# Recognizing a Greasy, Charge-Studded Helical Surface: An Antibody Fv against Arsenate Reductase

A surface that mixes oily patches with charged side chains asks two things of a binder. Hydrophobic groups must fill the oily patches closely, and charged groups must meet partners of opposite sign. This case study follows an antibody Fv, made of VH and VL, against such a site on arsenate reductase from Flavobacteriaceae, an enzyme family that reduces arsenate to arsenite. Structures and binding changes alike are a computational model's predictions; none was observed in an experiment.

Target sequence: MGIFATNKNQITLIYNSETSVGKQIYSYVVDSKREVRTIDSSKTSITPTQWVEISKELGLEINQLINKEDPDFKKNFNKEIKLENQDWLKIIVNNPELIKFSILIIKNSFYILDTPSDFLKFTKDQED

Starting Fv, VH then VL: VH: QVQLKESGPGLVAPSQSLSITCTVSGFSLTIAKMHWVRQPPGKGLEWLGIIFGFGIPLYDSALMSRLSISKDNSKSQVFLKMNSLQSTDTAMYYCASSWLTEDTYLEYWGQGTLVTVSA VL: DVLMTQTPLSLPVSLGDQASISCRSSQIVTYNPNDTYLEWYLQKPGQSPKLLIYKASNRFSGVPDRFSGSGSGTDFTLKISGVEAEDLGVYYCFQNFLVPDTFGGGTQLEIK

Structure prediction before any mutation:
């Protein structure tokens, strides 16, 4: 059981309410009528340890959580910038808006939601 | 040769603002991380914040409301500004640097500048 | 915030002794087993701090091999085999994994 998961039937959604896509994903997920735990990354600080768990469960290195082609990243960063992992963590914790996807946790499995429609595959098949 | 030198006001009255300049030579600020650390007389080291070569600062959350770190790459200067000074802000103020891409440790330190907050 | 607790606060030694300084963090400061963001600094009187050890166990360039760092998780140790007069001063552990970066309270290494 990871830091975020509590039981088999609970869905955890990590999203950013300050983005349009984050708001849309939130609406789709809460309208599913499942027991949902939501974490708004714009209002609740996700800890470095939690970000490390997210990256490991998604099979990504910590810097891969950021889309380096995104205009928000390019505003302050060169896409070829190389940093140590703890610097990436410090940046992510203090600038969570650089993470452009939401994270869905079902049955201790972590999934990226880039769009609201990405949730639809979980509405068809996942009663257990 | 890498050199860092802090320049500050020396004596400051309570409730006023502090400005300290760290002037660097021997490298470009764009490839460095610049830290501010202070040490009250006879006491330990306290990290205050960092500014990355790409211009993003991070702060100690306890000081964040009154602390600002900025830089001017063309002048090779990093700035520390602190508002609402109290006597507990009396300290030796250091700037320190590490490289942006390879090393996280504080390799180069300035000599420090003493700031005394006293009526 | 990560609290860094050093023991002892004062460590009197005779020259040639082995010295051991403990640092405990209130939270894990490790990204991977080999990426432990724990450093040791020495500050001699009237001087700026100088780096000794980074990533818990790596000696910085030019640091004598009588200095060794070890530990993982939350417990860290700096050992000095055969203390010399130039080693006297205040030793600080430092974590730079979690903001704010934090120093330990210091350990003063001094002559008995």
């Amino acid at each position: 059981m990871g830091i975020f998961a509590t039981n088999k039937n609970q869905i955890t959604l990590i999203y950013n309410s300050e983005t349009s896509v984050g708001k849309q994903i939130y609406s789709y997920v809460v309208d599913s009528k499942r027991e949902v735990r939501t974490i708004d990354s714009s209002k609740t600080s996700i800890t470095p340890t939690q970000w490390v768990e997210i990256s490991k469960e998604l099979g990504l290195e910590i810097n891969q959580l950021i889309n380096k082609e995104d205009p928000d990243f390019k505003k302050n960063f060169n896409k070829e910038i190389k940093l140590e992992n703890q610097d990436w963590l410090k940046i992510i914790v203090n600038n969570p808006e650089l993470i452009k996807f939401s994270i869905l946790i079902i049955k201790n499995s972590f999934y990226i939601l880039d769009t609201p429609s990405d949730f639809l595959k979980f509405t068809k098949d996942q009663e257990d | 040769q890498v050199q860092l030198k802090e320049s500050g006001p020396g004596l400051v009255a309570p409730s006023q603002s502090l400005s300290i300049t760290c002037t660097v030579s021997g490298f470009s600020l764009t490839i460095a991380k610049m830290h501010w650390v202070r040490q009250p007389p006879g006491k330990g080291l306290e990290w205050l914040g960092i500014i990355f070569g790409f211009g993003i600062p991070l702060y100690d959350s306890a000081l964040m409301s009154r602390l600002s770190i900025s830089k001017d790459n063309s002048k090779s200067q990093v700035f520390l500004k602190m508002n609402s000074l109290q006597s507990t802000d009396t300290a030796m103020y250091y700037c320190a640097s590490s490289w942006l891409t390879e090393d996280t440790y504080l390799e180069y330190w300035g000599q420090g500048t003493l700031v005394t907050v006293s009526a | 915030d990560v609290l860094m607790t050093q023991t002892p606060l004062s460590l009197p030694v005779s020259l040639g002794d082995q010295a051991s300084i403990s640092c405990r963090s209130s939270q894990i400061v490790t990204y991977n087993p080999n990426d432990t963001y724990l450093e040791w600094y020495l500050q001699k009187p009237g001087q700026s701090p100088k780096l000794l050890i980074y990533k818990a166990s790596n000696r910085f360039s030019g640091v004598p091999d009588r200095f060794s760092g070890s530990g993982s998780g939350t417990d860290f140790t700096l050992k000095i085999s055969g203390v010399e007069a130039e080693d006297l001063g205040v030793y600080y552990c430092f974590q730079n994994f979690l903001v704010p970066d934090t120093f330990g309270g210091g350990t003063q290494l001094e002559i008995k």

Residues are numbered sequentially along each chain. The site combines target helices with a connecting loop. Phe73, Phe77, Ile81, Leu83 and Ile91 supply hydrophobic surface, while Glu84, Asp87 and Lys90 supply charge. Each variant below was built on the working design, the best found up to that point.

## 1. VH Phe54Tyr / VL Asn96Trp

In the starting design, VH Phe54 in CDR-H2 lay against target Phe77, Ile81, Leu83 and Ile91. VL Asn96 in CDR-L3 hydrogen-bonded to Lys90 through its backbone. With both edits, computed binding went down sharply, and the working design stayed as it was. The model could not place either new side chain reliably. Tyrosine's polar hydroxyl may have suited the oily surface poorly, but the pair does not separate the two effects.

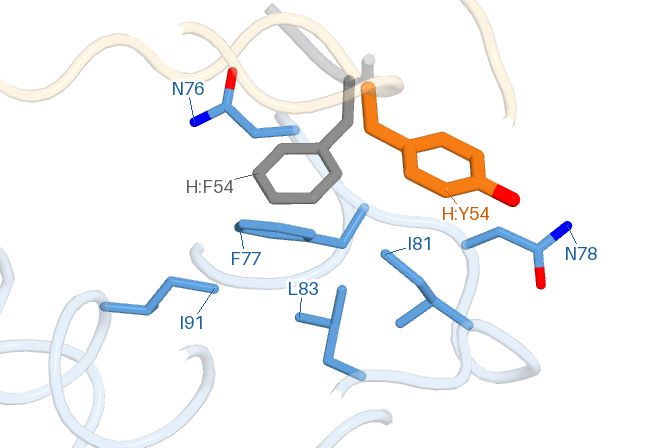
VH Phe54Tyr, with the old side chain in gray, the new one in orange and target residues Phe77, Ile81, Leu83 and Ile91 among those in blue. Throughout, dashed lines are the polar contacts of just the one model drawn; a bond that most other predictions lack is treated as absent in the text.

## 2. VH Trp99Tyr

VH Trp99, in CDR-H3, made no lasting contact with the target. Replacing it sent computed binding up, and the edit was carried forward. Tyr99 made no lasting contact either. Elsewhere, VH Lys33 and Phe52 now lay against Leu83, and Phe54 reached Phe73, while Thr104 lost its hydrogen bond to Gln86. The smaller aromatic ring may have let the neighboring loops settle differently, though the contacts do not prove it.

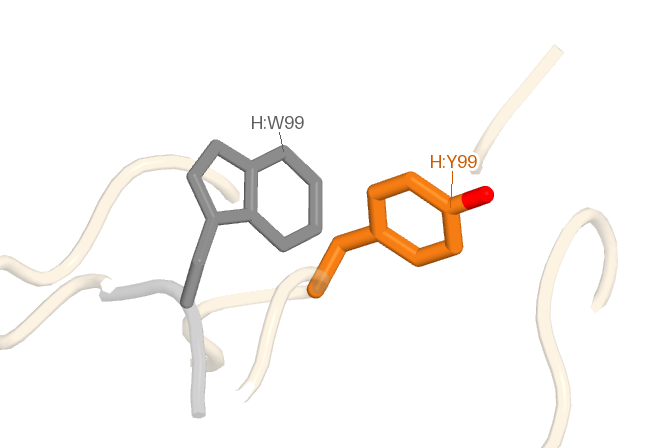
VH Trp99Tyr, with no target residue close enough to be drawn.

## 3. VH Lys33Tyr / Gly53Val

VH Lys33, in CDR-H1, packed against target Leu83 and formed a salt bridge with Asp87. VH Gly53, in CDR-H2, only grazed Asn76. This variant took computed binding down by a large margin, so neither edit was kept. Neither new side chain had a trustworthy position in the model. Bulk added at Gly53, which had no side chain, is one possible cause, but the edits were not tested apart here.

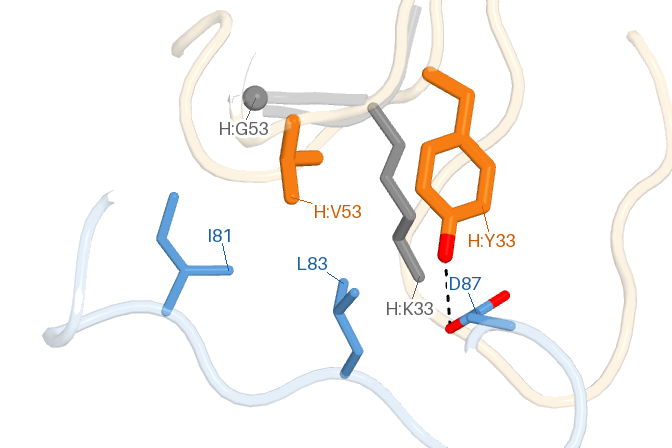
VH Lys33Tyr and Gly53Val near target residues Ile81, Leu83 and Asp87.

## 4. VH Asp103Lys

VH Asp103, in CDR-H3, had no lasting target contact. Reversing its charge left computed binding essentially level, and the working design kept Asp103. Lys103 found no lasting contact either, which fits the lack of effect.

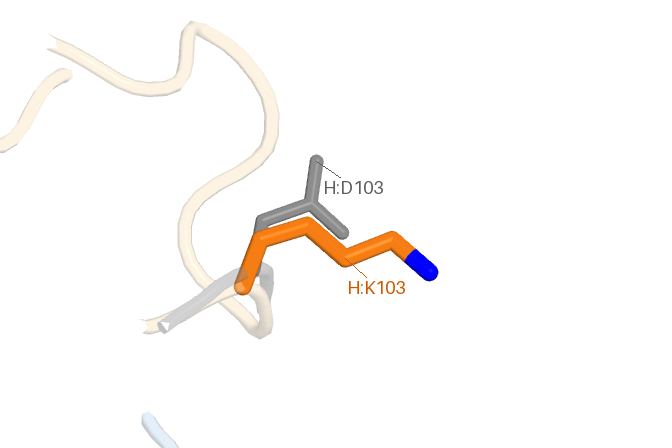
VH Asp103Lys, with no target residue close enough to be drawn.

## 5. VL Phe97Val

VL Phe97, in CDR-L3, lay against target Gln86 and Leu89. With valine there, computed binding went down, clearly though not drastically, and the edit was dropped. Val97 kept Gln86 but lost Leu89. VL Asn96 gained a hydrogen bond to Lys90, while VH Thr101 and Glu102 lost theirs to Lys82. The likely reason is size: valine covers less surface than phenylalanine.

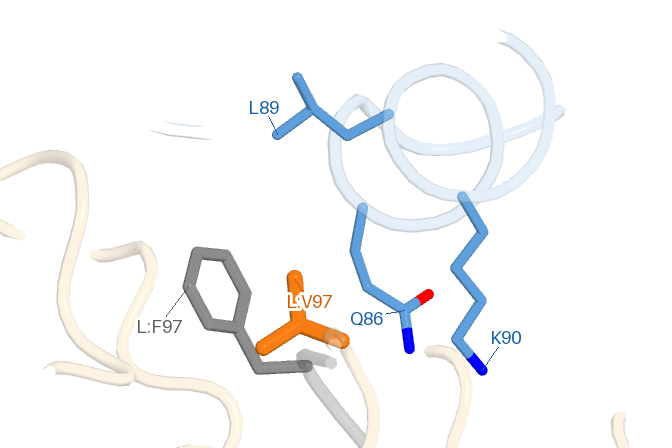
VL Phe97Val beside target residues Gln86, Leu89 and Lys90.

## 6. VH Gly53Asp

VH Gly53 still did no more than graze target Asn76. Aspartate at this position drove computed binding far down, and glycine stayed. Asp53 came marginally near Asn78, Ile81 and Leu83, and VH Phe54 lost its contact with Phe73. A charged group beside Ile81 and Leu83 probably paid a cost in lost hydration without gaining a partner.

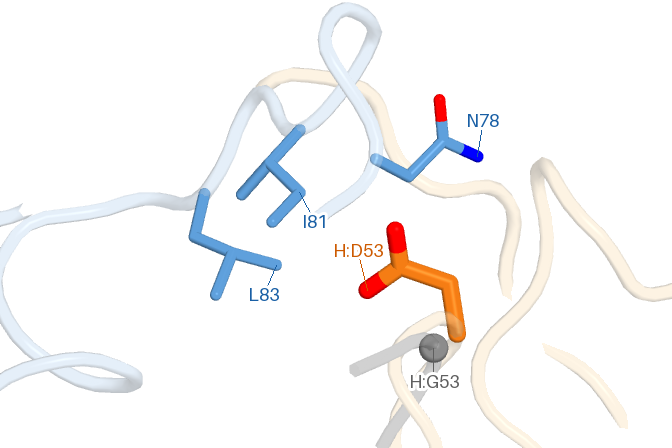
VH Gly53Asp near target residues Asn78, Ile81 and Leu83.

## 7. VH Leu58Tyr / VL Tyr31Asp

VH Leu58, in CDR-H2, packed against target Lys90 and Asn94. VL Tyr31, in CDR-L1, covered Val52, Asn85 and Leu89. Together the edits cost a great deal of computed binding, and the working design was unchanged. The model gave no dependable placement for either replacement. Aspartate is a poor substitute for an aromatic ring against Val52 and Leu89, which may be part of the cause; the share due to Leu58Tyr is unknown.

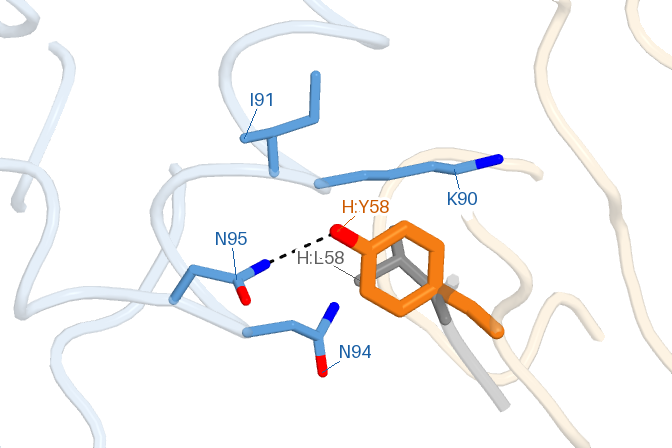
VH Leu58Tyr near target residues Lys90, Ile91, Asn94 and Asn95.

## 8. VH Thr101Ser / VL Ala56Val

VH Thr101, in CDR-H3, packed against target Ile81, and its side chain hydrogen-bonded to the backbone of Lys82. VL Ala56, in CDR-L2, had no lasting target contact. Computed binding went up, and both edits joined the working design. Ser101 merely brushed Lys82, and Val56 still touched nothing lasting. VH Ile31, however, now packed against Glu80 and Ile81. The direct contacts do not explain the gain, nor can it be assigned to either edit.

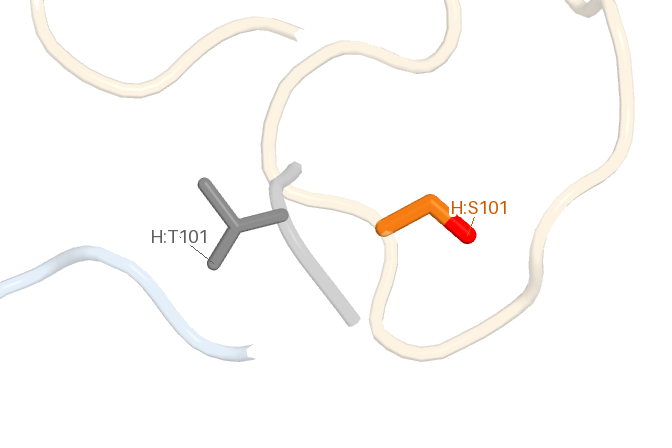
VH Thr101Ser, with the old binder laid onto the new pose and no target residue close enough to be drawn.

## 9. VL Asp35Asn

VL Asp35, in CDR-L1, sat near target Glu84, a residue of like charge. Neutralizing it produced no real change in computed binding, and Asp35 was retained. Asn35 made only marginal contact with Glu84. Relief of repulsion might have been expected to help; perhaps the charges were too loosely engaged to matter.

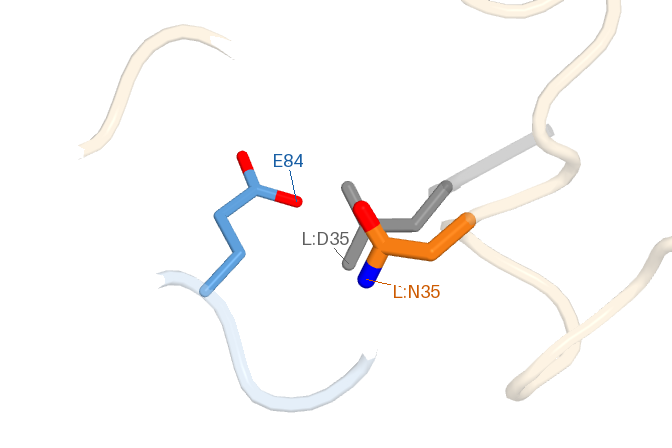
VL Asp35Asn beside target residue Glu84.

## 10. VH Leu58Thr / VL Val99Asp

VH Leu58 packed against target Lys90 and Asn94, and VL Val99, in CDR-L3, against Lys90. The paired edits pushed computed binding far down and were not kept. Thr58 held only Asn94. Asp99 gained a salt bridge with Lys90 and a hydrogen bond to Asn94, yet VH Ile31 lost its contacts with Asn78 and Ile81. The smaller, more polar threonine may have given up useful hydrophobic cover that the new salt bridge did not repay.

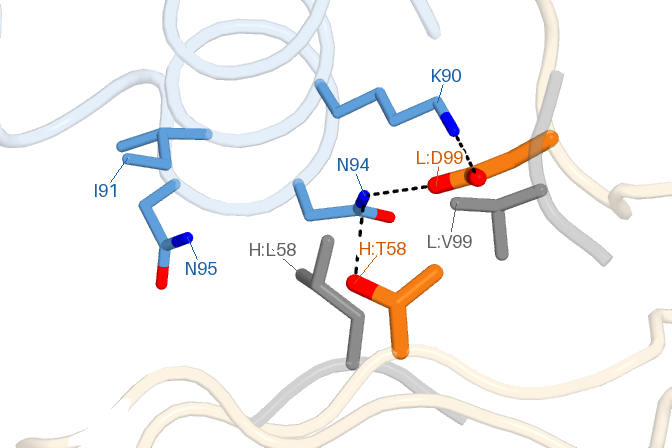
VH Leu58Thr and VL Val99Asp near target residues Lys90, Ile91, Asn94 and Asn95.

## 11. VH Phe54Trp

By now VH Phe54 touched target Phe73, Asn76, Phe77, Ile81, Leu83, Trp88 and Ile91. Tryptophan in its place lowered computed binding severely, and Phe54 remained. Trp54 lost Phe73 and Trp88, while VH Thr30 and Ile31 lost contacts with Asn78. The larger ring system probably could not fit the space that phenylalanine filled.

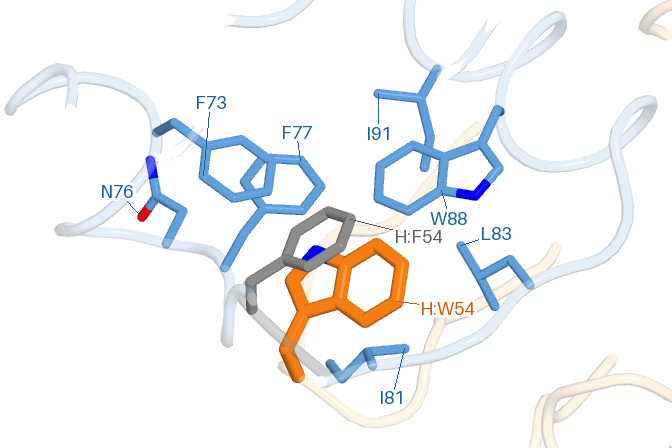
VH Phe54Trp among target residues Phe73, Asn76, Phe77, Ile81, Leu83, Trp88 and Ile91.

## 12. VH Asp103Lys / VL Asp101Glu

VH Asp103 again had no lasting target contact, whereas VL Asp101, in CDR-L3, formed a salt bridge with target Lys90. Computed binding went up with this variant, and both edits were carried forward. Lys103 stayed out of contact. Glu101 kept the salt bridge and also packed against Lys90, plausibly because its side chain is longer. Asp103Lys alone had changed little in an earlier working design, which points toward Glu101 without settling the matter.

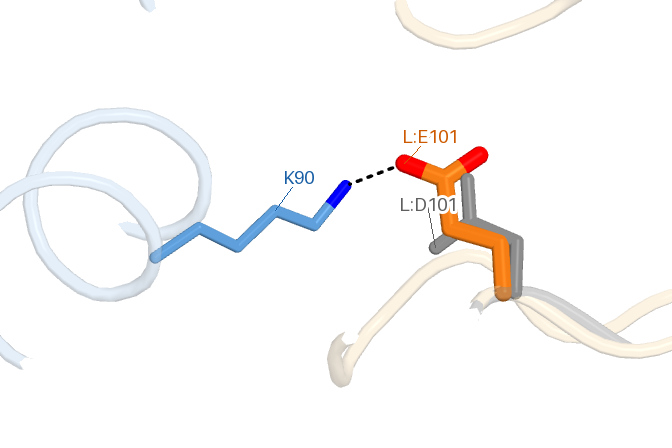
VL Asp101Glu beside target residue Lys90.

## 13. VH Ile31Lys

VH Ile31, in CDR-H1, packed against target Asn78, Glu80 and Ile81. Lysine there caused a steep fall in computed binding, and isoleucine was kept. Lys31 just reached Asn78, and VH Thr30 lost its hydrogen bond to that residue. The probable cause is lost hydrophobic packing; despite the nearby Glu80, the model showed no compensating salt bridge.

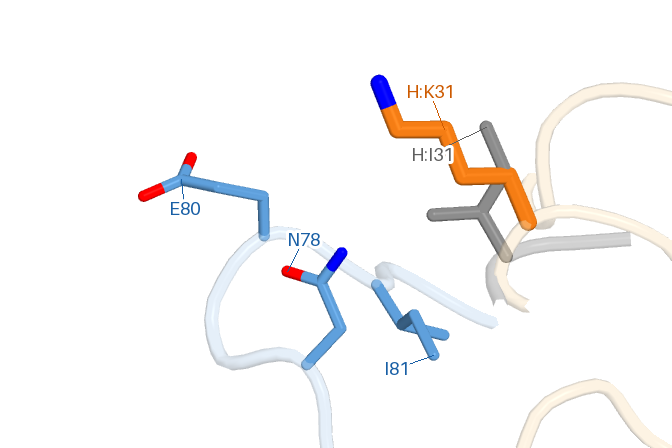
VH Ile31Lys near target residues Asn78, Glu80 and Ile81.

## 14. VH Lys33Ala

VH Lys33 packed against target Leu83 and paired with Asp87 in a salt bridge. Trimming it to alanine left computed binding about where it was, and the working design kept lysine. Ala33 had no lasting contact, but VH Tyr99 now packed against Leu83 and hydrogen-bonded through its side chain to the backbone of Glu84. These gains may have offset the lost salt bridge.

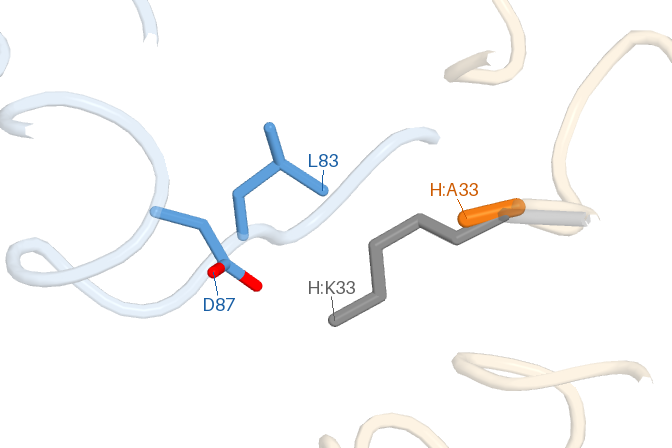
VH Lys33Ala near target residues Leu83 and Asp87.

## 15. VL Lys55Gln

VL Lys55, in CDR-L2, formed a salt bridge with target Glu84. Glutamine sent computed binding down by a wide margin, and the edit was rejected. Gln55 only skimmed Glu84. Being uncharged, it could not replace the salt bridge, which is the likeliest reason for the loss.

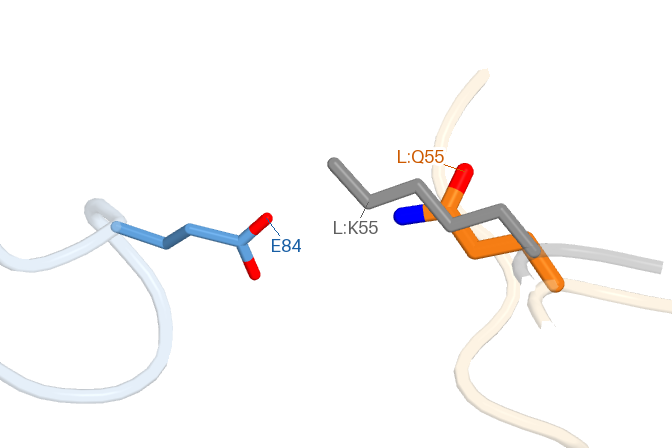
VL Lys55Gln beside target residue Glu84.

## 16. VH Phe54Leu / VL Glu101Phe

VH Phe54 packed against target Phe73, Asn76, Ile81, Leu83, Trp88 and Ile91, and VL Glu101 held its salt bridge with Lys90. The two edits together brought computed binding far down, and neither was adopted. Leu54 touched only Phe77, Leu83 and Trp88; Phe101 packed against Lys90 without the salt bridge. Lost aromatic surface and lost charge could each have contributed, in unknown proportion.

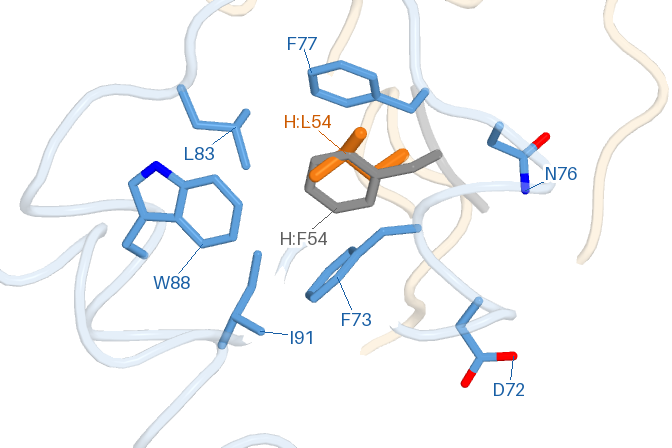
VH Phe54Leu among target residues Phe73, Phe77, Leu83, Trp88 and Ile91.

## The final design

The best design overall was the one reached with VH Asp103Lys / VL Asp101Glu. It also carried VH Trp99Tyr and Thr101Ser and VL Ala56Val, and its computed binding was far above that of the starting Fv.

Final Fv, VH then VL: VH: QVQLKESGPGLVAPSQSLSITCTVSGFSLTIAKMHWVRQPPGKGLEWLGIIFGFGIPLYDSALMSRLSISKDNSKSQVFLKMNSLQSTDTAMYYCASSYLSEKTYLEYWGQGTLVTVSA VL: DVLMTQTPLSLPVSLGDQASISCRSSQIVTYNPNDTYLEWYLQKPGQSPKLLIYKVSNRFSGVPDRFSGSGSGTDFTLKISGVEAEDLGVYYCFQNFLVPETFGGGTQLEIK

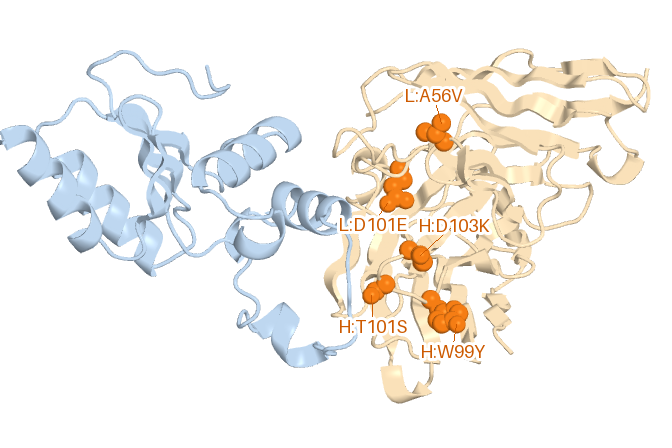
The whole final complex, with the target in pale blue, the binder in pale orange and the side chains that differ from the start as orange spheres.

## What this target wants from a binder

The predictions favor phenylalanine at VH 54, set among Phe73, Ile81, Leu83, Trp88 and Ile91. Tryptophan alone was costly, and tyrosine and leucine fared badly in paired variants. Beside it, VH 53 should remain glycine: aspartate alone was harmful, and valine was part of a poor pair. VH 31 calls for a hydrophobic side chain, not lysine. Leucine at VH 58 also looks worth keeping, though both of its replacements were tested alongside other edits.

On the VL side, position 55 needs a positive charge for Glu84, and position 101 an acid for Lys90, with glutamate possibly better than aspartate. Phenylalanine suits position 97, and an aromatic ring at 31 seems preferable to aspartate, with the doubt that a paired test leaves.

Not every visible contact carries equal weight. The salt bridge from VH Lys33 to Asp87 appeared dispensable, while VH Trp99Tyr improved the prediction without touching the target directly. The computed results therefore favor protecting the hydrophobic core and the Glu84 and Lys90 pairings first, avoiding bulk or charge at VH 53, and exploring quieter positions around them.